# Reading the interface between an antibody Fv and glutaredoxin

The starting design was an antibody Fv of 221 residues, modelled against a gammaproteobacterial glutaredoxin, a small redox protein.

Target sequence: MNEVVIFTTRWCPFCIRAKALLDRKAVVYQEVAVDGDAAMRQEMAEAAGATSVPQIWIGGQHIGGCDQLYGLERSGGLDPLLAC

Starting Fv: VH: QVQLQQSDAELVKPGASVKISCKASGYNANKYFMHWVKQKPEQGLEWIGYIYMYMGFKKYNEKFKGKATLTADKSSSTAYMQLNSLTSEDSAVYFCKMFVMHYWGQGTTLTVSS VL: DIVMTQSQKFMSTSLGNRVSVTCKASQNIKNKLAWFQQKPGQSPKTLIYSASKRISGVPDRFTGSGSGTDFTLTINNVQSEDLAEYFCQQQYDDVETFGGGTKLEIK

Folding the sequences together gives this model.
């Protein structure tokens, strides 16, 4: 089982949507809330190469945001990645 | 099988510092969060903070900012927690644990001598 | 912070009985709830995650139920080795908070 990490802010619609997918798959993930934490948000941005939330890692592989997570699901690539 | 092996019990004097280690074996990716938890006798569990081993970023419970410092050595898969300016209130068993993978270390007993 | 409350600090029972340990969250945490067992002198051991999923090797007499704010750990056919303290923990956000624990005594 791979470690799943998602960076979020509290009322981000894309964050809610991304978490909904992970929840439907019964994934236990580590959420990192960056609300009011500029240093943490900057560290996320450097690691992701993007400033927006959500940002998702699975097993250390950067997936991207909500659209990338759903794209991975549609292609059938998400379940194998989570299982590893 | 993942194992979290913590360093041995410590007996120290007030005002000293201690560095507790937690080594992960059976899991090589360094892509996990290591959490630290305090348990005083007859009391509940209190979260101290975490470190993400892969990227090195950390989050602390506000109560422990300035008390605890979390670090990691990715090459040895070892997380560290340093506790500073020790008082009798810091006497407790300290656990490392993984969040997603549900593993707990065996605990490290810290006794700050009276 | 999300406050986790276990209203019963102590419970006493006999071998073979059923007991239920309850846990209440201060806000909706969906199913993001884990249960831990801690035997005297030992480290905690995870029993249940995602409110109802047993960790491999945990006896099926341990069951978890509930969602939202109210959660229950049920121990059927209590055995002598079940003498322990039981804690709930929310896994909803990136701050870990724990219930105060429920000590199970076996007569």
């Amino acid at each position: 089982m791979n470690e799943v990490v998602i960076f979020t802010t509290r009322w981000c619609p894309f964050c809610i949507r991304a978490k909904a997918l992970l929840d439907r798959k019964a994934v236990v993930y580590q959420e990192v809330a960056v609300d009011g934490d500029a240093a943490m948000r900057q560290e996320m941005a450097e690691a992701a190469g993007a400033t927006s939330v959500p940002q998702i890692w699975i097993g250390g592989q950067h997936i991207g945001g909500c659209d990338q997570l759903y794209g991975l699901e549609r292609s059938g690539g998400l379940d194998p990645l989570l299982a590893c | 099988q993942v194992q979290l092996q913590q360093s041995d019990a410590e007996l120290v004097k007030p005002g000293a510092s201690v560095k507790i280690s937690c080594k992960a074996s059976g899991y090589n990716a360094n892509k996990y969060f290591m959490h630290w938890v305090k348990q005083k006798p007859e009391q509940g569990l209190e979260w101290i903070g975490y470190i993400y081993m892969y990227m090195g970023f950390k989050k602390y419970n506000e109560k422990f900012k300035g008390k605890a410092t979390l670090t990691a050595d990715k090459s040895s898969s070892t997380a560290y927690m340093q506790l500073n300016s020790l008082t009798s209130e810091d006497s407790a068993v300290y656990f490392c644990k993984m969040f997603v993978m549900h593993y707990w270390g065996q605990g490290t007993t810290l006794t700050v001598s009276s | 912070d999300i406050v986790m409350t276990q209203s019963q600090k102590f419970m006493s029972t006999s071998l073979g009985n059923r007991v239920s340990v309850t846990c209440k969250a201060s806000q909706n945490i969906k199913n993001k709830l884990a249960w831990f067992q801690q035997k005297p002198g030992q480290s905690p051991k995870t029993l249940i995650y995602s409110a109802s999923k047993r960790i491999s090797g945990v006896p099926d007499r341990f069951t978890g139920s509930g969602s939202g704010t109210d959660f229950t750990l049920t121990i059927n056919n209590v055995q002598s080795e079940d003498l322990a303290e039981y804690f709930c923990q929310q896994q909803y956000d990136d701050v870990e908070t724990f219930g105060g624990g429920t000590k199970l005594e076996i007569k």

Residues are numbered sequentially along each chain, not by an antibody scheme. Every structure and effect described here came from computer prediction rather than measurement.

The heavy chain lay across the target's strands. Heavy Phe33 made a backbone hydrogen bond to target Glu3 and rested on target Val5, Gln30 and Val32, while heavy His35 hydrogen-bonded to that same glutamine. Heavy Met55 and Phe57 covered a largely hydrophobic patch around target Phe7. On the other flank, light Lys30 and Lys32 formed salt bridges with target Asp23.

A script chose the substitutions. Each variant was built on the best design so far, the incumbent, and compared with it.

## CDR-H3 and the central strands

Heavy Phe99Asn was predicted to strengthen binding, and it became the incumbent. The phenylalanine had leaned on target Gln30, which the asparagine only grazed. Elsewhere, heavy Tyr50 took up packing against that glutamine, and heavy Tyr32 and Lys59 gained hydrogen bonds to the backbone of target Met1 and Ala33, respectively. Heavy Val100 and Lys31 gave up some packing. A smaller, polar residue may have let the surrounding loops settle against the target.

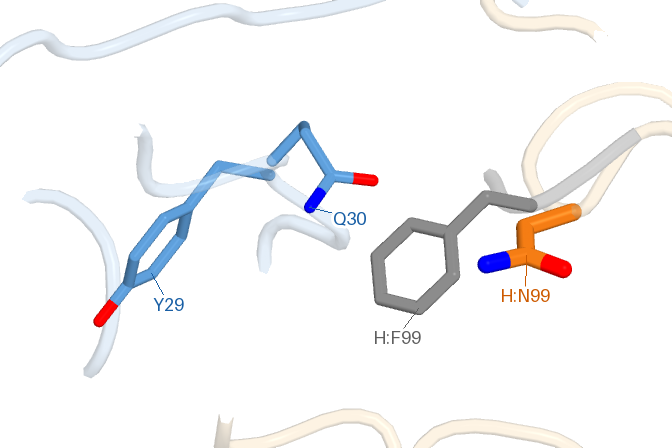
Heavy Phe99Asn beside target Tyr29 and Gln30, with the old side chain in gray, the new one in orange and target residues in blue. These views use one predicted model apiece and draw its polar contacts as dashes; the description keeps to bonds found in a majority of the models.

Next door, heavy Val100Tyr was strongly disfavored by the calculation. The valine had sat against target Met1 and Glu3, but with tyrosine the complex could not be placed reliably. The ring was perhaps too bulky for the space beside the target's N-terminus.

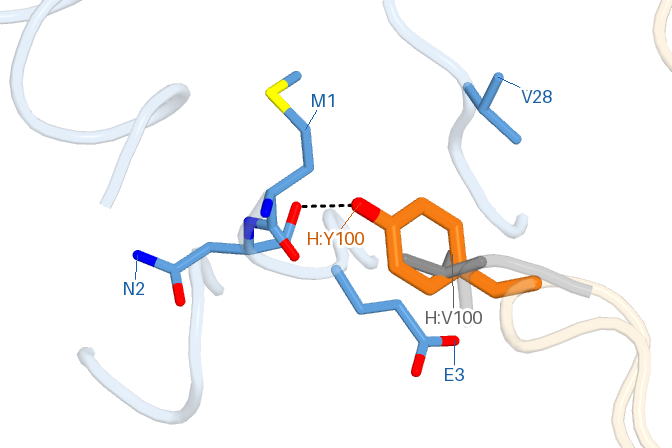
Heavy Val100Tyr with target Met1, Asn2, Glu3 and Val28.

## The rim of the interface

Heavy Lys31Arg was predicted to be harmful. In this CDR-H1 position, lysine had touched target Gly59, whereas arginine lay on Gly60, and the bond between heavy His35 and target Gln30 disappeared. Glycines offer no charged partner, so the larger group may have disturbed the loop for little return.

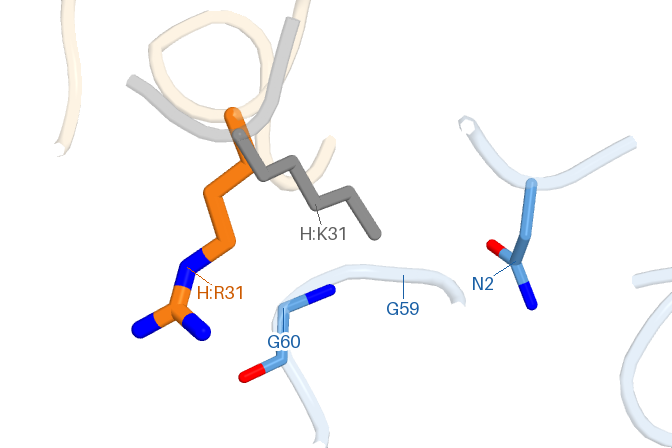
Heavy Lys31Arg near target Asn2, Gly59 and Gly60.

The same exchange in CDR-L1, light Lys32Arg, was predicted to be harmless but no improvement, so lysine stayed. Arginine gave up the salt bridge to target Asp23 and hydrogen-bonded to both the side chain and backbone of target Tyr29. Heavy Val100 and light Ser50 also picked up contacts. The gains and the lost charge pair apparently balanced.

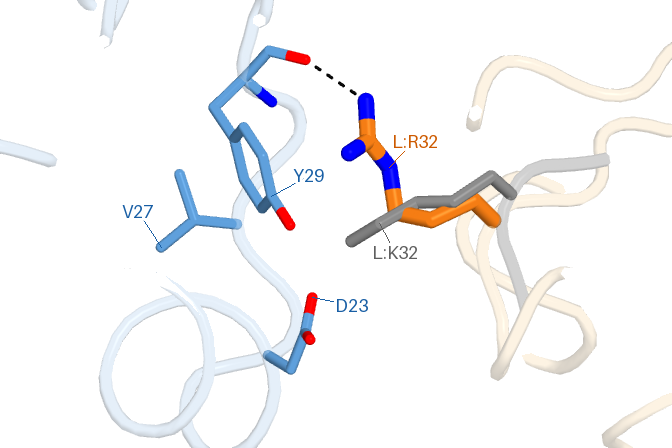
Light Lys32Arg with target Asp23, Val27 and Tyr29.

Heavy Tyr52His + heavy Phe57Ser + light Lys30Arg was predicted to weaken binding sharply, and it yielded no dependable structure. Heavy Tyr52 had covered target Val5, heavy Phe57 had covered target Phe7, Met40 and Glu43, and light Lys30 had paired with target Asp23. Putting more polar residues over a hydrophobic surface was a plausible cause, though the three effects could not be separated.

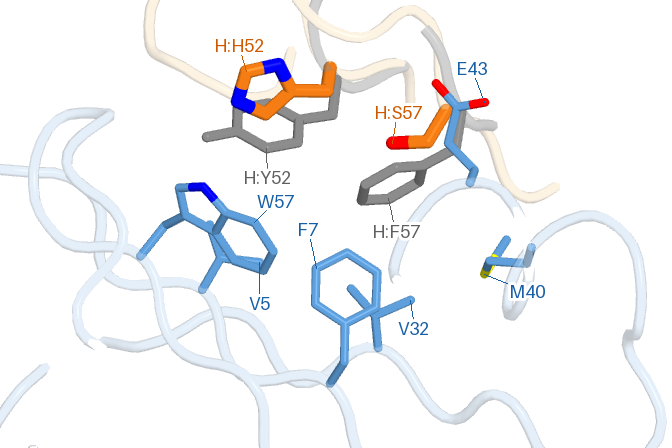
Heavy Phe57Ser and Tyr52His, laid onto the earlier design's pose, with target Val5, Phe7, Val32, Met40, Glu43 and Trp57.

The calculation also disfavored heavy Tyr32His + heavy Lys58Arg + light Asp94Glu, though less severely. The histidine kept tyrosine's packing on target Glu3 but lost its bond to the Met1 backbone. Heavy Arg58 lacked even the lysine's faint contact with target Met40, and neighboring heavy Lys59 came away from that residue too. Light Glu94 reached the backbone of target Ala33 with a hydrogen bond, yet the combination was set aside.

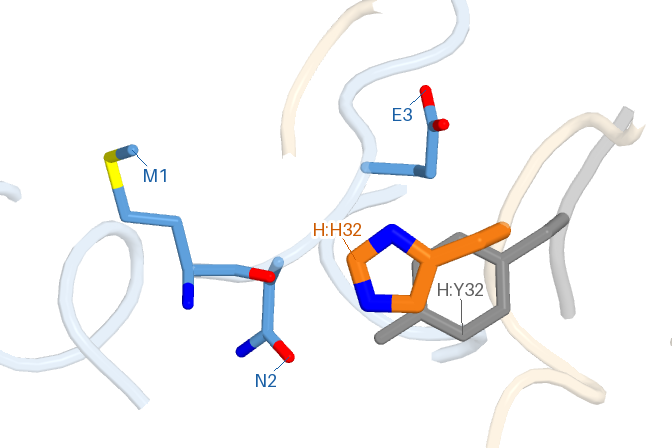
Heavy Tyr32His beside target Met1, Asn2 and Glu3.

## The heavy chain over the glycine loop and strands

In CDR-H2, heavy Tyr54Leu was predicted to be helpful and was carried forward. Tyrosine had only brushed target Trp57 and Gly60, while leucine settled onto Gly60. Glycine leaves its backbone exposed, and a compact aliphatic group may have fitted that surface better than a long ring.

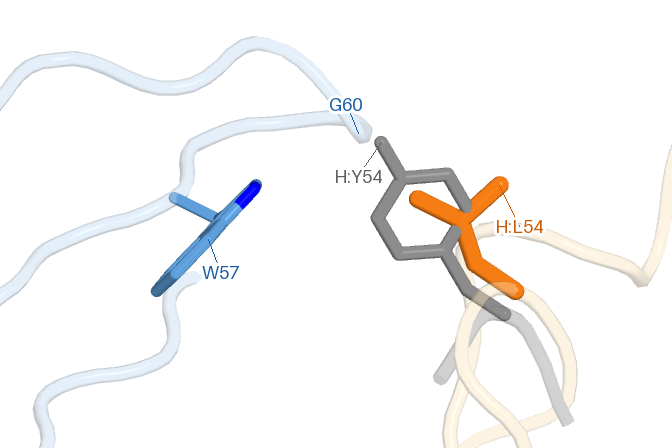
Heavy Tyr54Leu with target Trp57 and Gly60.

Heavy Lys31Ala + heavy Phe33Val was favored by the calculation and became the incumbent. Alanine touched target Gly59 just as lysine had. Valine kept the backbone bond to target Glu3 and the packing on Glu3 and Gln30, while releasing target Val5 and Val32. Heavy Val100 regained target Val28. Neither substitution could be credited alone, but together they suggested that CDR-H1 did not need long side chains at these positions.

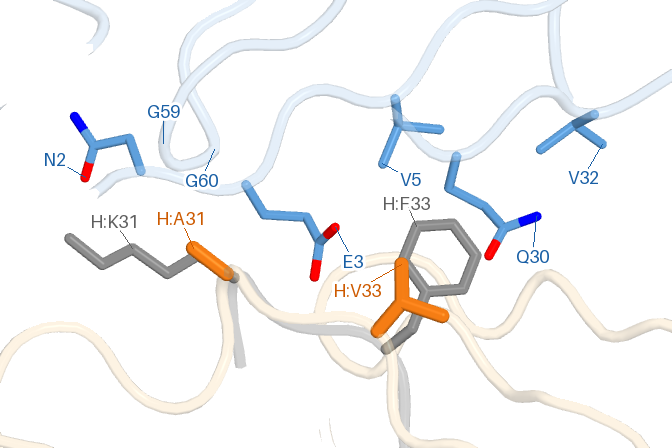
Heavy Phe33Val and Lys31Ala with target Asn2, Glu3, Val5, Gln30, Val32, Gly59 and Gly60.

## Around target Val28

Heavy Asn99Leu was predicted to weaken binding, so asparagine remained. Leucine packed against target Val28, which asparagine had scarcely reached, and heavy Met101 gained contact with target Met1. The extra packing did not explain the result. Since asparagine had now outranked both phenylalanine and leucine, polarity probably mattered at this position.

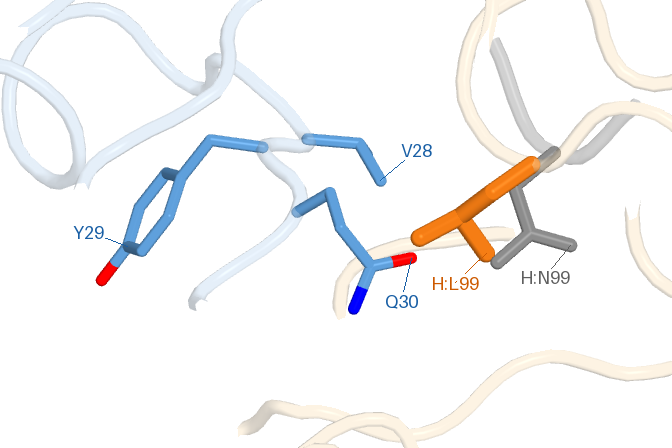
Heavy Asn99Leu with target Val28, Tyr29 and Gln30.

Light Ile55Tyr left predicted binding essentially unchanged and was not kept. Neither side chain at this CDR-L2 position made lasting contact with the target, which may be why the swap mattered so little. Heavy Met55 lost its contact with target Ala47 at no evident cost.

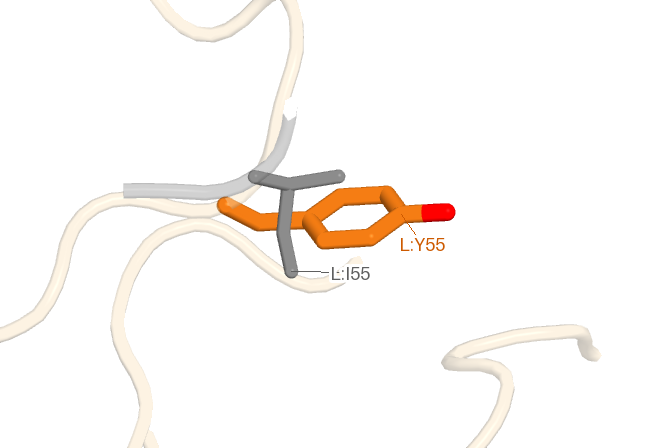
Light Ile55Tyr, with no target residue close enough to be drawn.

Heavy Tyr32Lys + light Ser50Leu was predicted to be harmful. Leucine filled in against target Ala26, Val27 and Val28, a stretch that serine had only skimmed. Lysine, however, lost the tyrosine's bond to target Met1 and hardly engaged target Glu3 despite their opposite charges. Heavy Val100 also let go of Met1. Either a looser hold on the N-terminus or crowding by the leucine could have been responsible.

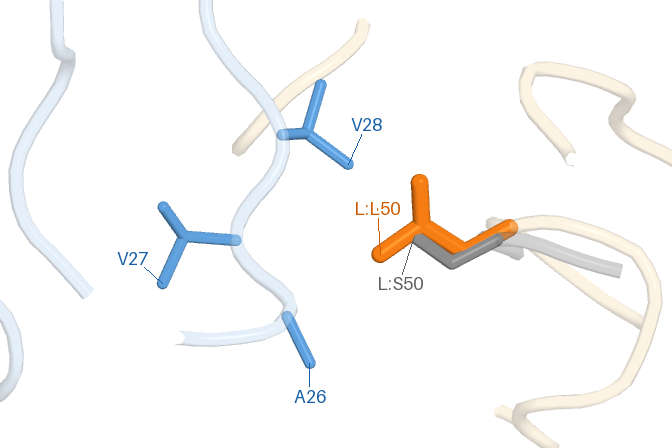
Light Ser50Leu beside target Ala26, Val27 and Val28.

## The target's N-terminus and neighboring strands

Heavy Phe57Val + heavy Val100Asn + light Asp94Glu was predicted to strengthen binding, and all three were carried forward. Heavy Val57 still covered target Phe7, Met40 and Glu43, losing only Met44, so this patch did not seem to require a ring. Heavy Asn100 traded packing on target Met1 and Glu3 for a hydrogen bond to the Asn2 backbone, and stayed against target Val28. A small amide may suit exposed backbone that a bulky tyrosine did not. Light Glu94 made only glancing contact with target Ala33 and had also appeared in a disfavored variant, so its contribution was unclear.

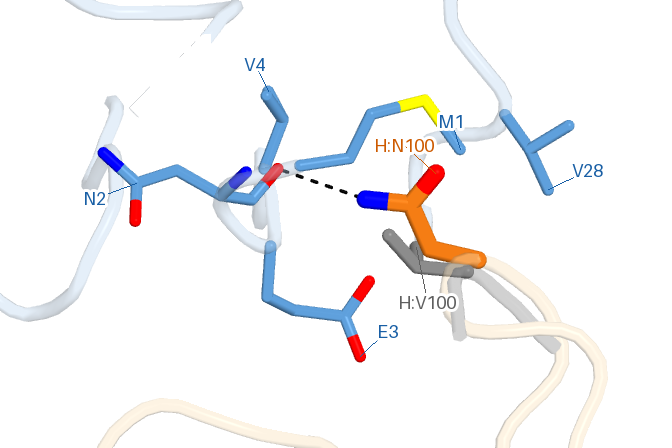
Heavy Val100Asn with target Met1, Asn2, Glu3, Val4 and Val28.

Heavy Tyr50Leu + light Tyr49Lys was predicted to be very harmful. Heavy Tyr50 had rested on target Gln30 and Val32, and light Tyr49, a framework residue, on target Val28. Neither replacement held a steady contact, and the Fv docked differently. One or both rings probably helped to set its orientation.

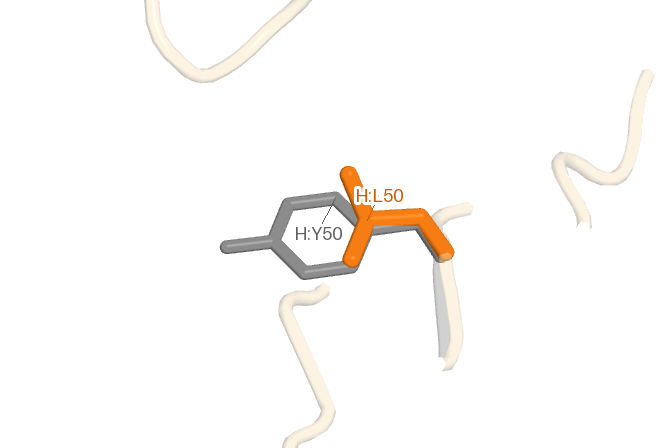
Heavy Tyr50Leu, with the old binder laid onto the new pose and no target residue close enough to be drawn.

The calculation strongly disfavored heavy Val33Asn. Valine had bonded to target Glu3 through its backbone and packed on Glu3 and Gln30, whereas asparagine gave no trustworthy pose. Although those target residues are polar, their side chains have nonpolar stems, which may call for a hydrophobic partner.

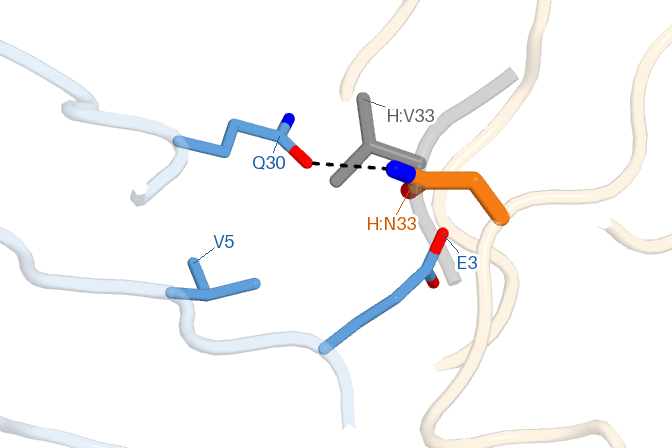
Heavy Val33Asn with target Glu3, Val5 and Gln30.

Back in CDR-L2, light Ser50Asn was predicted to be neutral, and serine was retained. Like serine, asparagine only skimmed the target loop from Ala26 to Val28. Heavy Asn100 gained a hydrogen bond to the backbone of target Val28, without a discernible benefit.

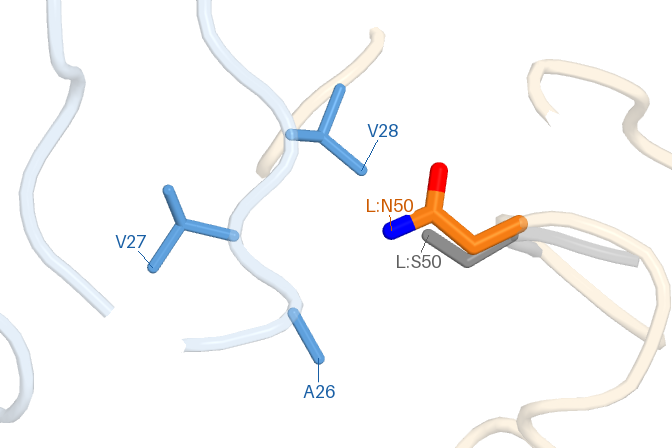
Light Ser50Asn beside target Ala26, Val27 and Val28.

Heavy Val33Ile was predicted to weaken binding. Isoleucine preserved the valine's contacts and added target Val5, while light Lys32 gained packing on target Tyr29. These contacts gave no reason for the decline. One possibility was that even one extra carbon held CDR-H1 slightly off its best position.

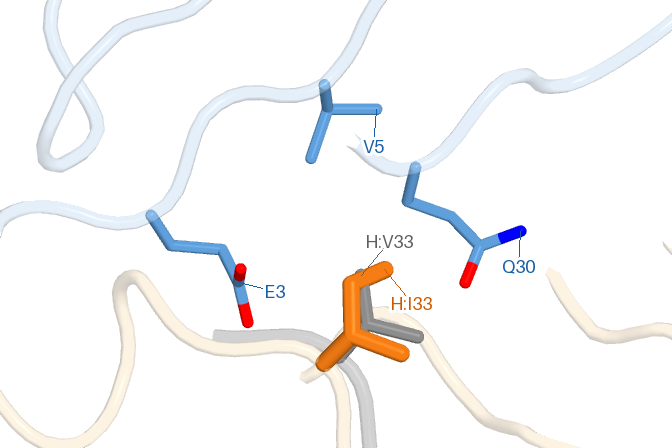
Heavy Val33Ile with target Glu3, Val5 and Gln30.

Heavy Tyr32Val + light Gln91Tyr was favored by the calculation and replaced the incumbent. Valine lost the bond to target Met1 and barely met target Glu3, while the new CDR-L3 tyrosine packed on target Val28, which glutamine had only brushed. CDR-H3 contacts shifted as well. Heavy Met98 met target Glu3, and heavy Asn99 bonded through its own backbone to Glu3 and also to the backbone of target Val28. Heavy Asn100 released target Asn2 and Val28. The Met1 bond of heavy Tyr32 was thus dispensable in this setting, although neither substitution was tested alone.

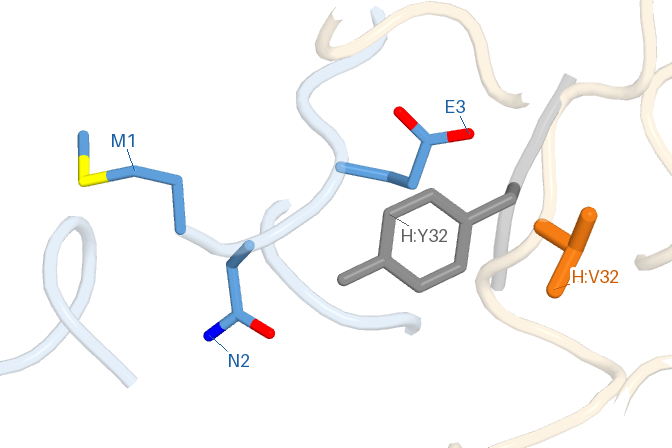
Heavy Tyr32Val beside target Met1, Asn2 and Glu3.

## What this glutaredoxin surface wants

That variant was the best overall, with a confidently modelled interface and far stronger predicted binding than the start. It carried heavy Lys31Ala + Tyr32Val + Phe33Val + Tyr54Leu + Phe57Val + Phe99Asn + Val100Asn and light Gln91Tyr + Asp94Glu.

Final Fv: VH: QVQLQQSDAELVKPGASVKISCKASGYNANAVVMHWVKQKPEQGLEWIGYIYMLMGVKKYNEKFKGKATLTADKSSSTAYMQLNSLTSEDSAVYFCKMNNMHYWGQGTTLTVSS VL: DIVMTQSQKFMSTSLGNRVSVTCKASQNIKNKLAWFQQKPGQSPKTLIYSASKRISGVPDRFTGSGSGTDFTLTINNVQSEDLAEYFCQQYYDEVETFGGGTKLEIK

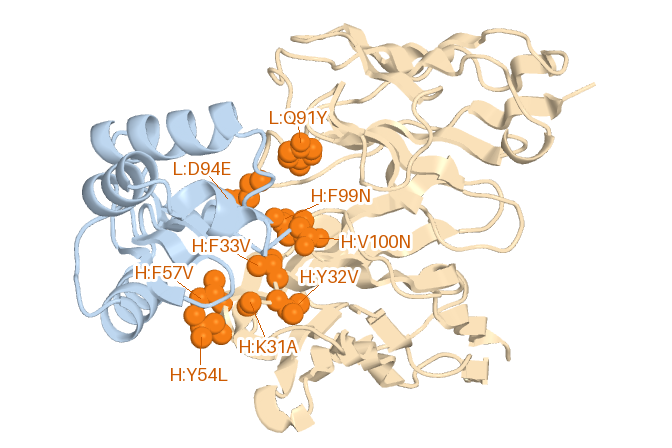
The final complex, with the target in pale blue, the binder in pale orange and side chains that differ from the start as orange spheres.

The predictions favored a close, hydrogen-bonded fit around target Glu3 and Gln30. In the final model, heavy Tyr27, Val33, Asn99 and Asn100 all bonded to Glu3, and heavy His35 to Gln30. Heavy 33 did best with a small hydrophobic side chain, and heavy 99 with a small polar one. Asparagine at heavy 100 fitted the same pattern, though it arrived with other changes.

Around that center, the favored designs kept nonpolar surfaces covered. Heavy Met55 and Val57 lay over the target's Phe7 patch, and heavy Leu54 suited the glycine loop. Heavy Tyr50 and Tyr52 rested on the strands, and light Tyr49 and Tyr91 on target Val28. Light Lys32 supplied a positive charge for target Asp23, although arginine served about as well through other contacts.

The calculations argued against a large ring at heavy 100, arginine at heavy 31, asparagine or isoleucine at heavy 33, and large hydrophobic residues at heavy 99. They also disfavored replacing heavy Tyr50 and light Tyr49 together, and a combination that made the CDR-H2 face more polar. Added contacts alone were a poor guide: on this target, the predictions more often favored a compact side chain of suitable polarity.